# Mutating a minibinder against a bacterial DUF2384 domain-containing protein

The starting design is a helical minibinder of 94 residues, modelled against a bacterial DUF2384 domain-containing protein, or possibly one domain of it.

Target sequence: MNIADLARLAEHNQLRHEHTLVDMFDALRSIDPEVAEQTIYVFGDRTKAARWLTGPIKSLGGVRPLQVLAEGKREDVLRVLHQIGHGVYG

Starting design: GPSPREEALRRLVLAYIERLEELARERRAIRAELRSILGPEIPAEAQAEQREEILRAIGRRYGLSPEQVEAAFELYVAQDEDGDVSADVVRDLV

The binder's long first helix supplies most of the interface. Near its start, binder L9 and L12 cover a hydrophobic patch around target I31. Its middle crosses target R16, H17 and T20, and its far end joins binder helices 2 and 3 around the target stretch from I3 to E11.

All structures and outcomes here are computed predictions, not laboratory measurements. Each variant is built on and compared with the template, the best design so far. Mutations always refer to the binder, and target residues are labelled as such.

## Variant 1: R10A and L12V

Swapping in R10A and L12V is predicted to leave binding about as good. A10 only grazes target A70, where the arginine rested. V12 keeps target M24 but no longer reaches target A27, L28, I31 or L66. The lost packing has little apparent cost, and the template is unchanged.

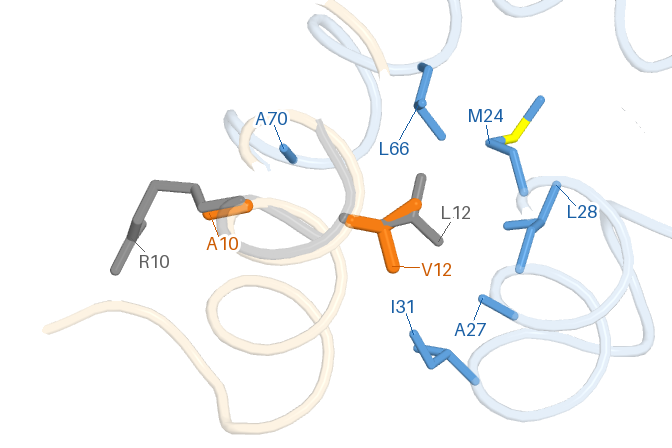
L12V and R10A near target M24, I31 and A70, with old side chains gray, new ones orange and target residues blue. Dashes in these pictures mark polar contacts in a single prediction; some don't hold up in repeat predictions, and the text doesn't count them.

## Variant 2: L20I and L34N

With L20I and L34N installed, the model gives a far inferior binder. I20 holds target T20 and T54 but loses target L21, and binder I58 leaves target I3. N34 still meets target L6, though a polar amide is probably a poor partner for leucine. Either mutation could be responsible, and both are dropped.

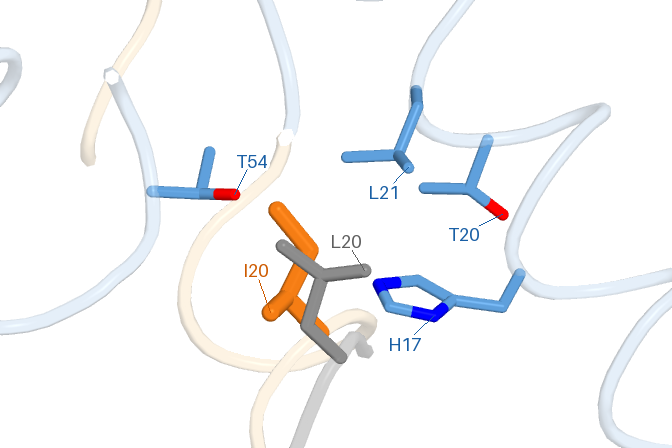
L20I beside target H17, T20, L21 and T54.

## Variant 3: Y16F and E67H

The mutations are Y16F and E67H, and the predicted hold is neither tighter nor looser. F16 lies against target T20, D23 and M24 as tyrosine did, while position 67 stays at the fringe of target E11. Binder R19 gains a salt bridge to target D23, and binder L20 loses target L21. Neither mutation is kept.

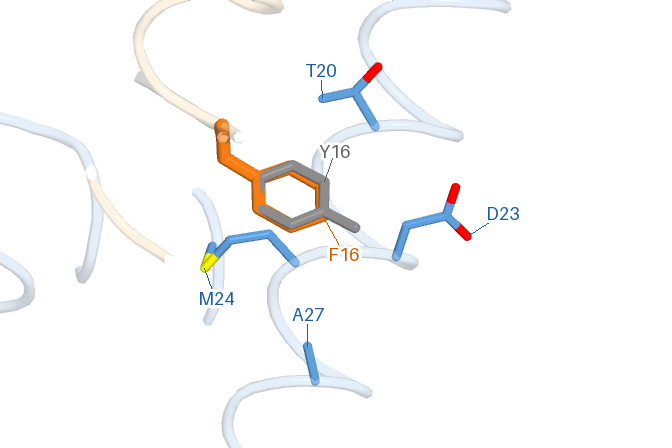
Y16F with target T20, D23, M24 and A27.

## Variant 4: L23I

For binding, L23I is expected to be on par with the template. The hydrogen bond to target N13 comes from the backbone, so it survives the change of side chain. Isoleucine retains target R16 and H17 and adds target T20, without evident benefit. Leucine stays.

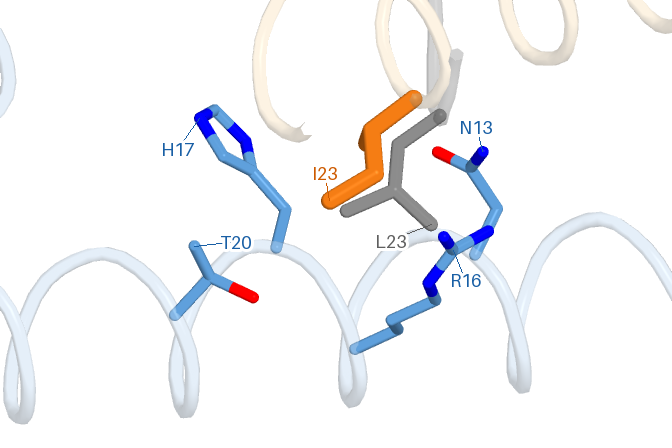
L23I among target N13, R16, H17 and T20.

## Variant 5: L9M and E33F

Introducing L9M and E33F leaves predicted binding much the same. Flexible M9 trades target A70 for target L28 within the same hydrophobic patch, and F33 rests on target L6 as glutamate did. Small packing shifts elsewhere bring no net gain, so the template stands.

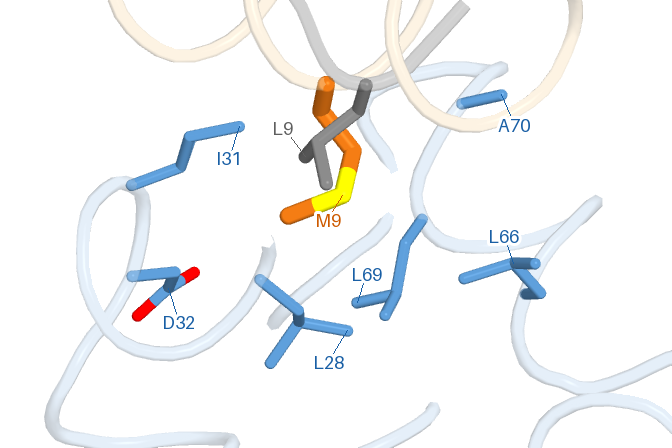
L9M facing target L28, I31, L69 and A70.

## Variant 6: L20E and Q47N

With L20E and Q47N in place, the design is predicted to be a superior binder. E20 exchanges leucine's packing against target T20, L21 and T54 for a hydrogen bond to target H17. Binder Y16 leaves target D23 and takes over target L21 and T54, while binder E22 gains a salt bridge to target R16.

Plausibly, the interface gains polar bonds while the tyrosine covers the vacated surface. Position 47 has no lasting target contact before or after, so L20E is the likelier cause, although it is not isolated. Both mutations enter the template.

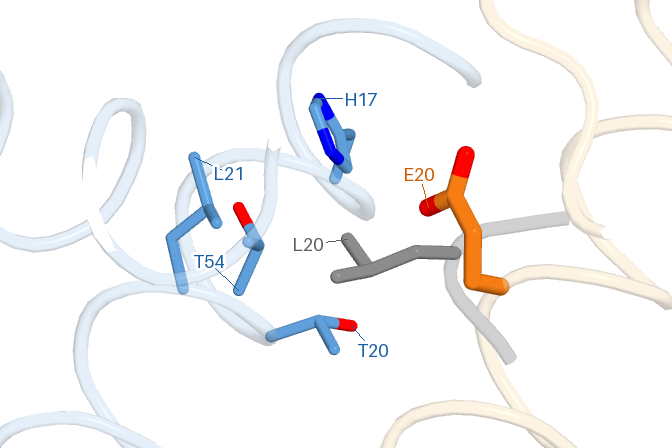
L20E near target H17, T20, L21 and T54.

## Variant 7: R51V

The mutation is R51V, and the computed hold on the target is tighter. Neither side chain at this helix 2 position steadily touches the target, and binder R10 loses a hydrogen bond to the backbone of target A70. The contacts do not explain the gain. R51V is carried forward.

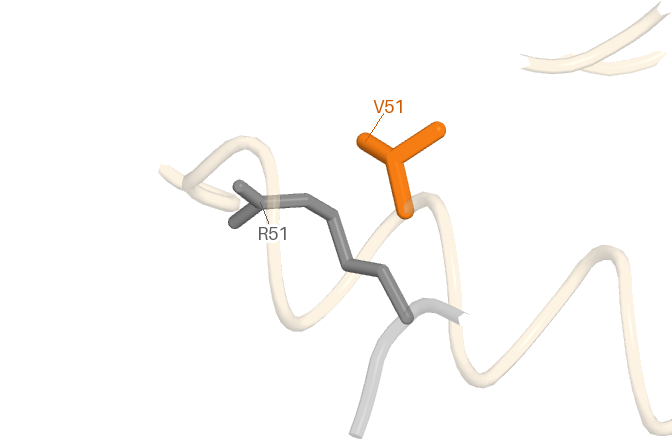
R51V, with no target residue close enough to be drawn.

## Variant 8: L34W and D88Y

In modelled binding, L34W and D88Y make the design far inferior to the template. W34 spreads from target L6 onto target I3 and A7, while binder I30 loses target L6 and binder Q68 loses its hydrogen bond and packing with target E11. On helix 4, Y88 replaces a salt bridge to target R64 with packing against target R64, L66 and Q67. Crowding by the indole, the lost charge pair, or both may be to blame. The pair is discarded.

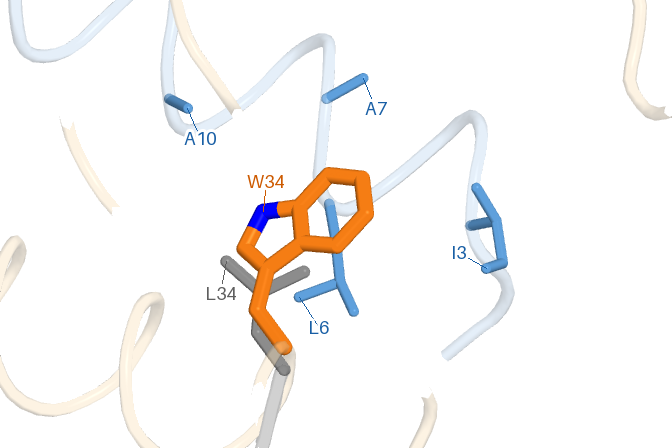
L34W against target I3, L6, A7 and A10.

## Variant 9: L12I and Y62A

Swapping in L12I and Y62A is expected to give an equally good binder. I12 keeps target A27 and I31 but releases target M24 and L28. On helix 2, A62 gives up the ring's contact with target A4 and forms a backbone hydrogen bond to target R8. Binder R10 regains its bond to target A70 and binder L34 reaches target I3, perhaps offsetting the losses. Neither mutation is adopted.

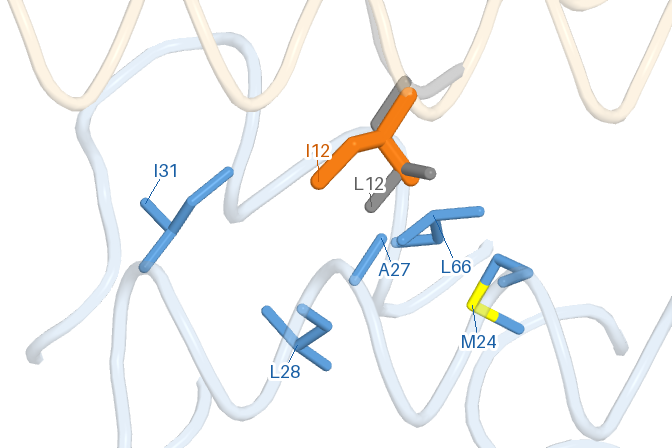
L12I beside target M24, A27, L28 and I31.

## Variant 10: Y16F

With Y16F installed alone, the prediction is an equivalent binder. Both rings cover target T20, L21, M24 and T54, which suggests that the hydroxyl contributes little. The template keeps tyrosine.

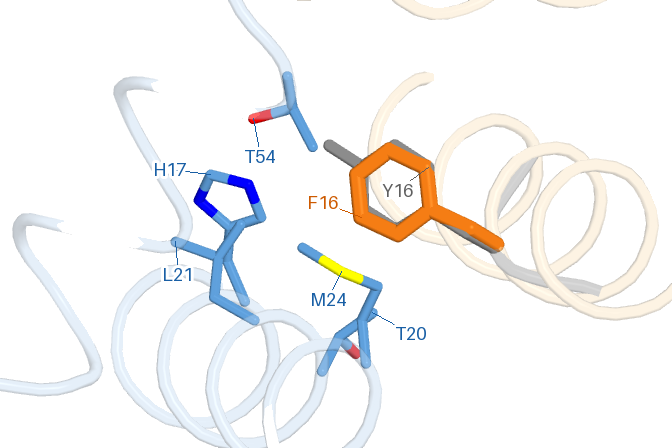
Y16F among target T20, L21, M24 and T54.

## Variant 11: E6V and R19E

The mutations are E6V and R19E, and the modelled grip is about the same. V6 only skims target G72, where glutamate sat. E19 stays on target T20 and turns a like-charge approach to target R16 into a salt bridge, and binder R10 again bonds to target A70. Despite the better charge match, the pair brings no clear gain and is set aside.

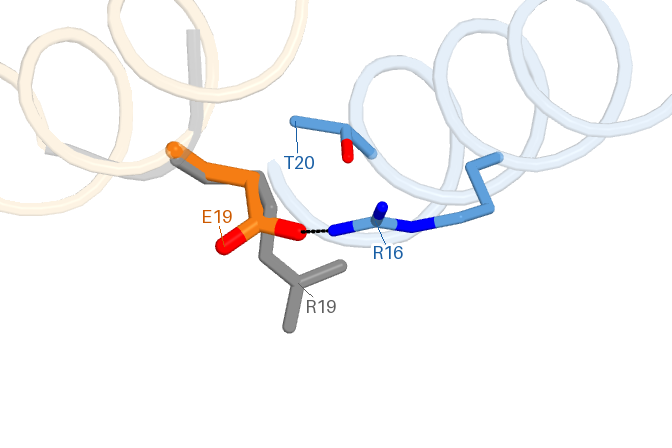
R19E next to target R16 and T20.

## Variant 12: L9W and D88E

For binding, L9W and D88E are predicted to be inferior to the template. W9 adds target L28 and L66 to leucine's contacts, but E88 loses the salt bridge to target R64 despite keeping its charge. The longer acid may be poorly placed, or the tryptophan too bulky. Neither is retained.

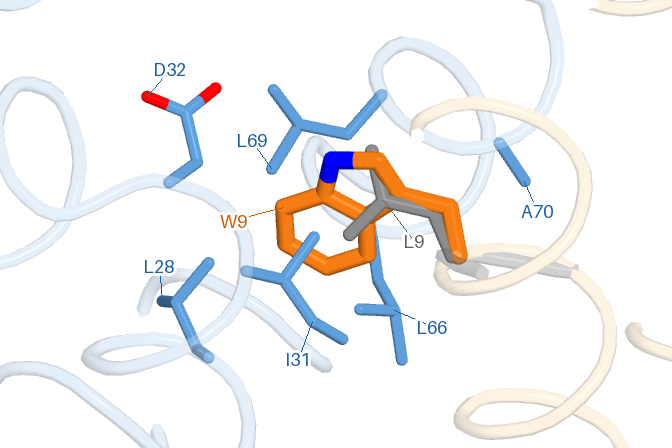
L9W facing target L28, I31, L66, L69 and A70.

## Variant 13: L64F and D92T

Introducing L64F and D92T is computed to leave a weaker binder. In the loop before helix 3, F64 keeps target A4 and A7 but shifts from target R8 to target I3. T92 removes a negative charge near target E71 and only brushes target Q67. Binder R27 also loses a hydrogen bond to target N13. The cost cannot be assigned to one mutation, and both are dropped.

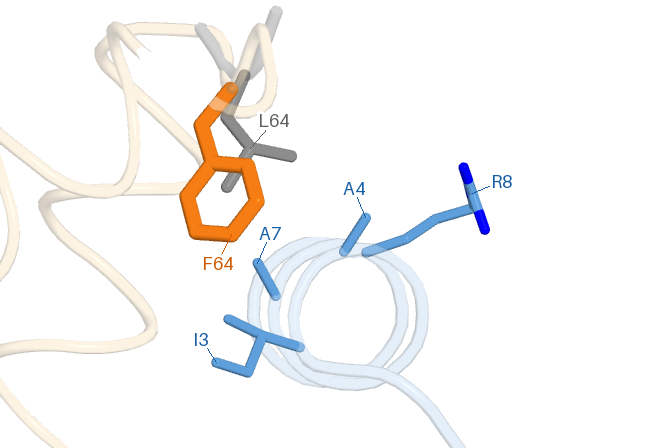
L64F near target I3, A4, A7 and R8.

## Variant 14: R5Y and L55F

With R5Y and L55F installed, the model gives a superior binder. R5 formed a salt bridge with target D32 but sat close to the positive target R74. Y5 hydrogen-bonds to target D32 and leans on target I31, so it plausibly keeps a polar anchor while relieving repulsion. Position 55 on helix 2 makes no stable target contact either way, though an effect on the binder's own fold is possible. Both join the template.

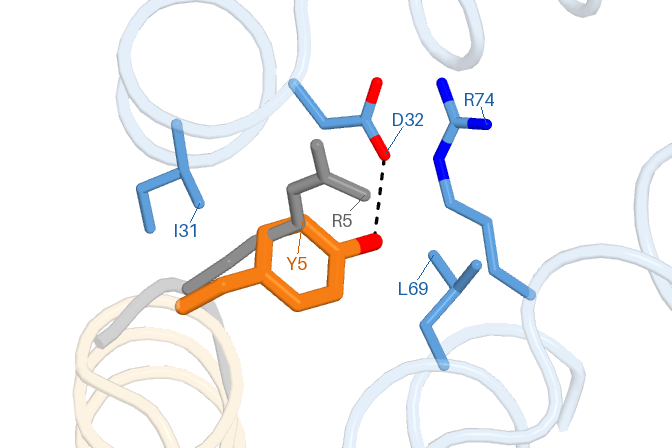
R5Y with target I31, D32, L69 and R74.

## Variant 15: E20L and A72K

The mutations are E20L and A72K, and the predicted hold is far looser. L20 loses the hydrogen bond to target H17 and reclaims target L21 and T54 from binder Y16, reversing the earlier rearrangement. On helix 3, K72 puts a long, charged side chain against nonpolar target I3 and A7. Both changes may hurt, and the template keeps E20 and A72.

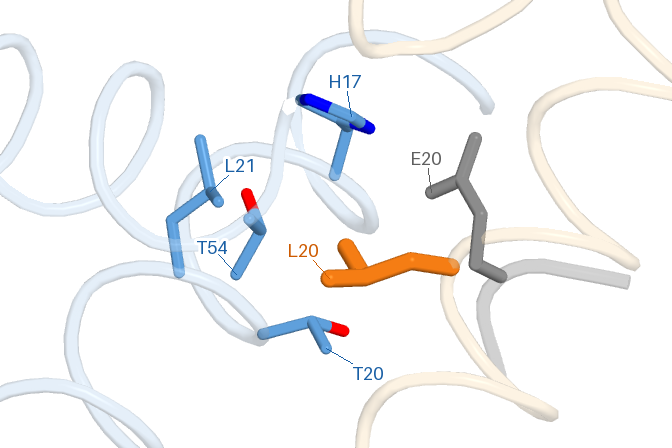
E20L beside target H17, T20, L21 and T54.

## Variant 16: I30L and E67M

In expected binding, I30L and E67M are on par with the template. L30 retains target L9 but loses target L6 and A10, and binder L75 also leaves target A10. M67 removes a like charge beside target E11 and adds contact with target L15. These effects may cancel, and neither mutation is kept.

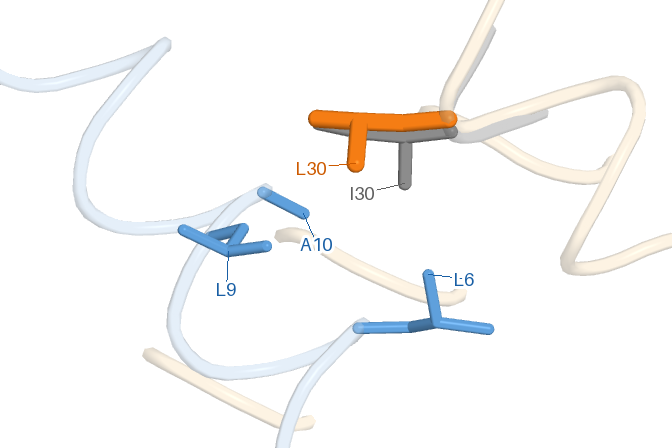
I30L against target L6, L9 and A10.

## The final design

The best design is variant 14, which carries R5Y, L20E, Q47N, R51V and L55F. It is predicted to bind far better than the start, and its interface is modelled with confidence.

Final sequence: GPSPYEEALRRLVLAYIEREEELARERRAIRAELRSILGPEIPAEANAEQVEEIFRAIGRRYGLSPEQVEAAFELYVAQDEDGDVSADVVRDLV

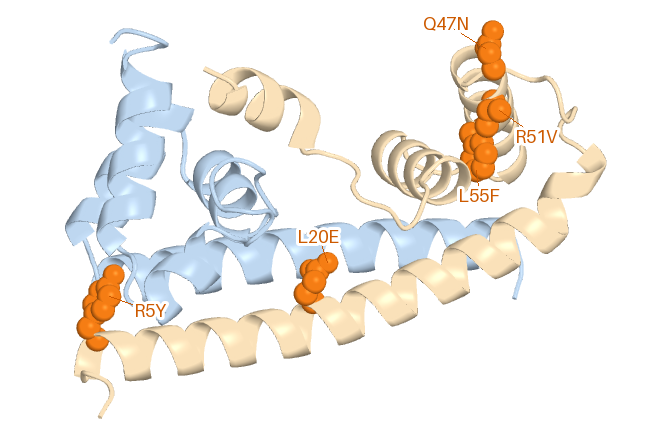
The final complex, with the target pale blue, the binder pale orange and side chains that differ from the start as orange spheres.

## What this target wants from a binder

The predictions favor a long helix with hydrophobic contacts toward both ends and polar bonds in the middle. At one end, binder Y5 bonds to target D32, while binder L9 and L12 cover the adjoining nonpolar patch and tolerate similar side chains. Position 16 accepts either tyrosine or phenylalanine. In the middle, acids are favored: binder E20 pairs with target H17, and binder E22 and E26 with target R16. At the far end, binder I30, L34, L64 and A72 offer aliphatic side chains to the target's first helix. Away from the interface, valine is favored over arginine at binder position 51, for reasons the contacts leave open.

The predictions caution against asparagine or tryptophan at binder position 34, tryptophan at 9, phenylalanine at 64, lysine at 72, an aliphatic residue at 20, and replacing binder D88 or D92. Each warning comes from paired mutations, so individual blame remains uncertain. A larger side chain that touches more of this target does not reliably improve predicted binding.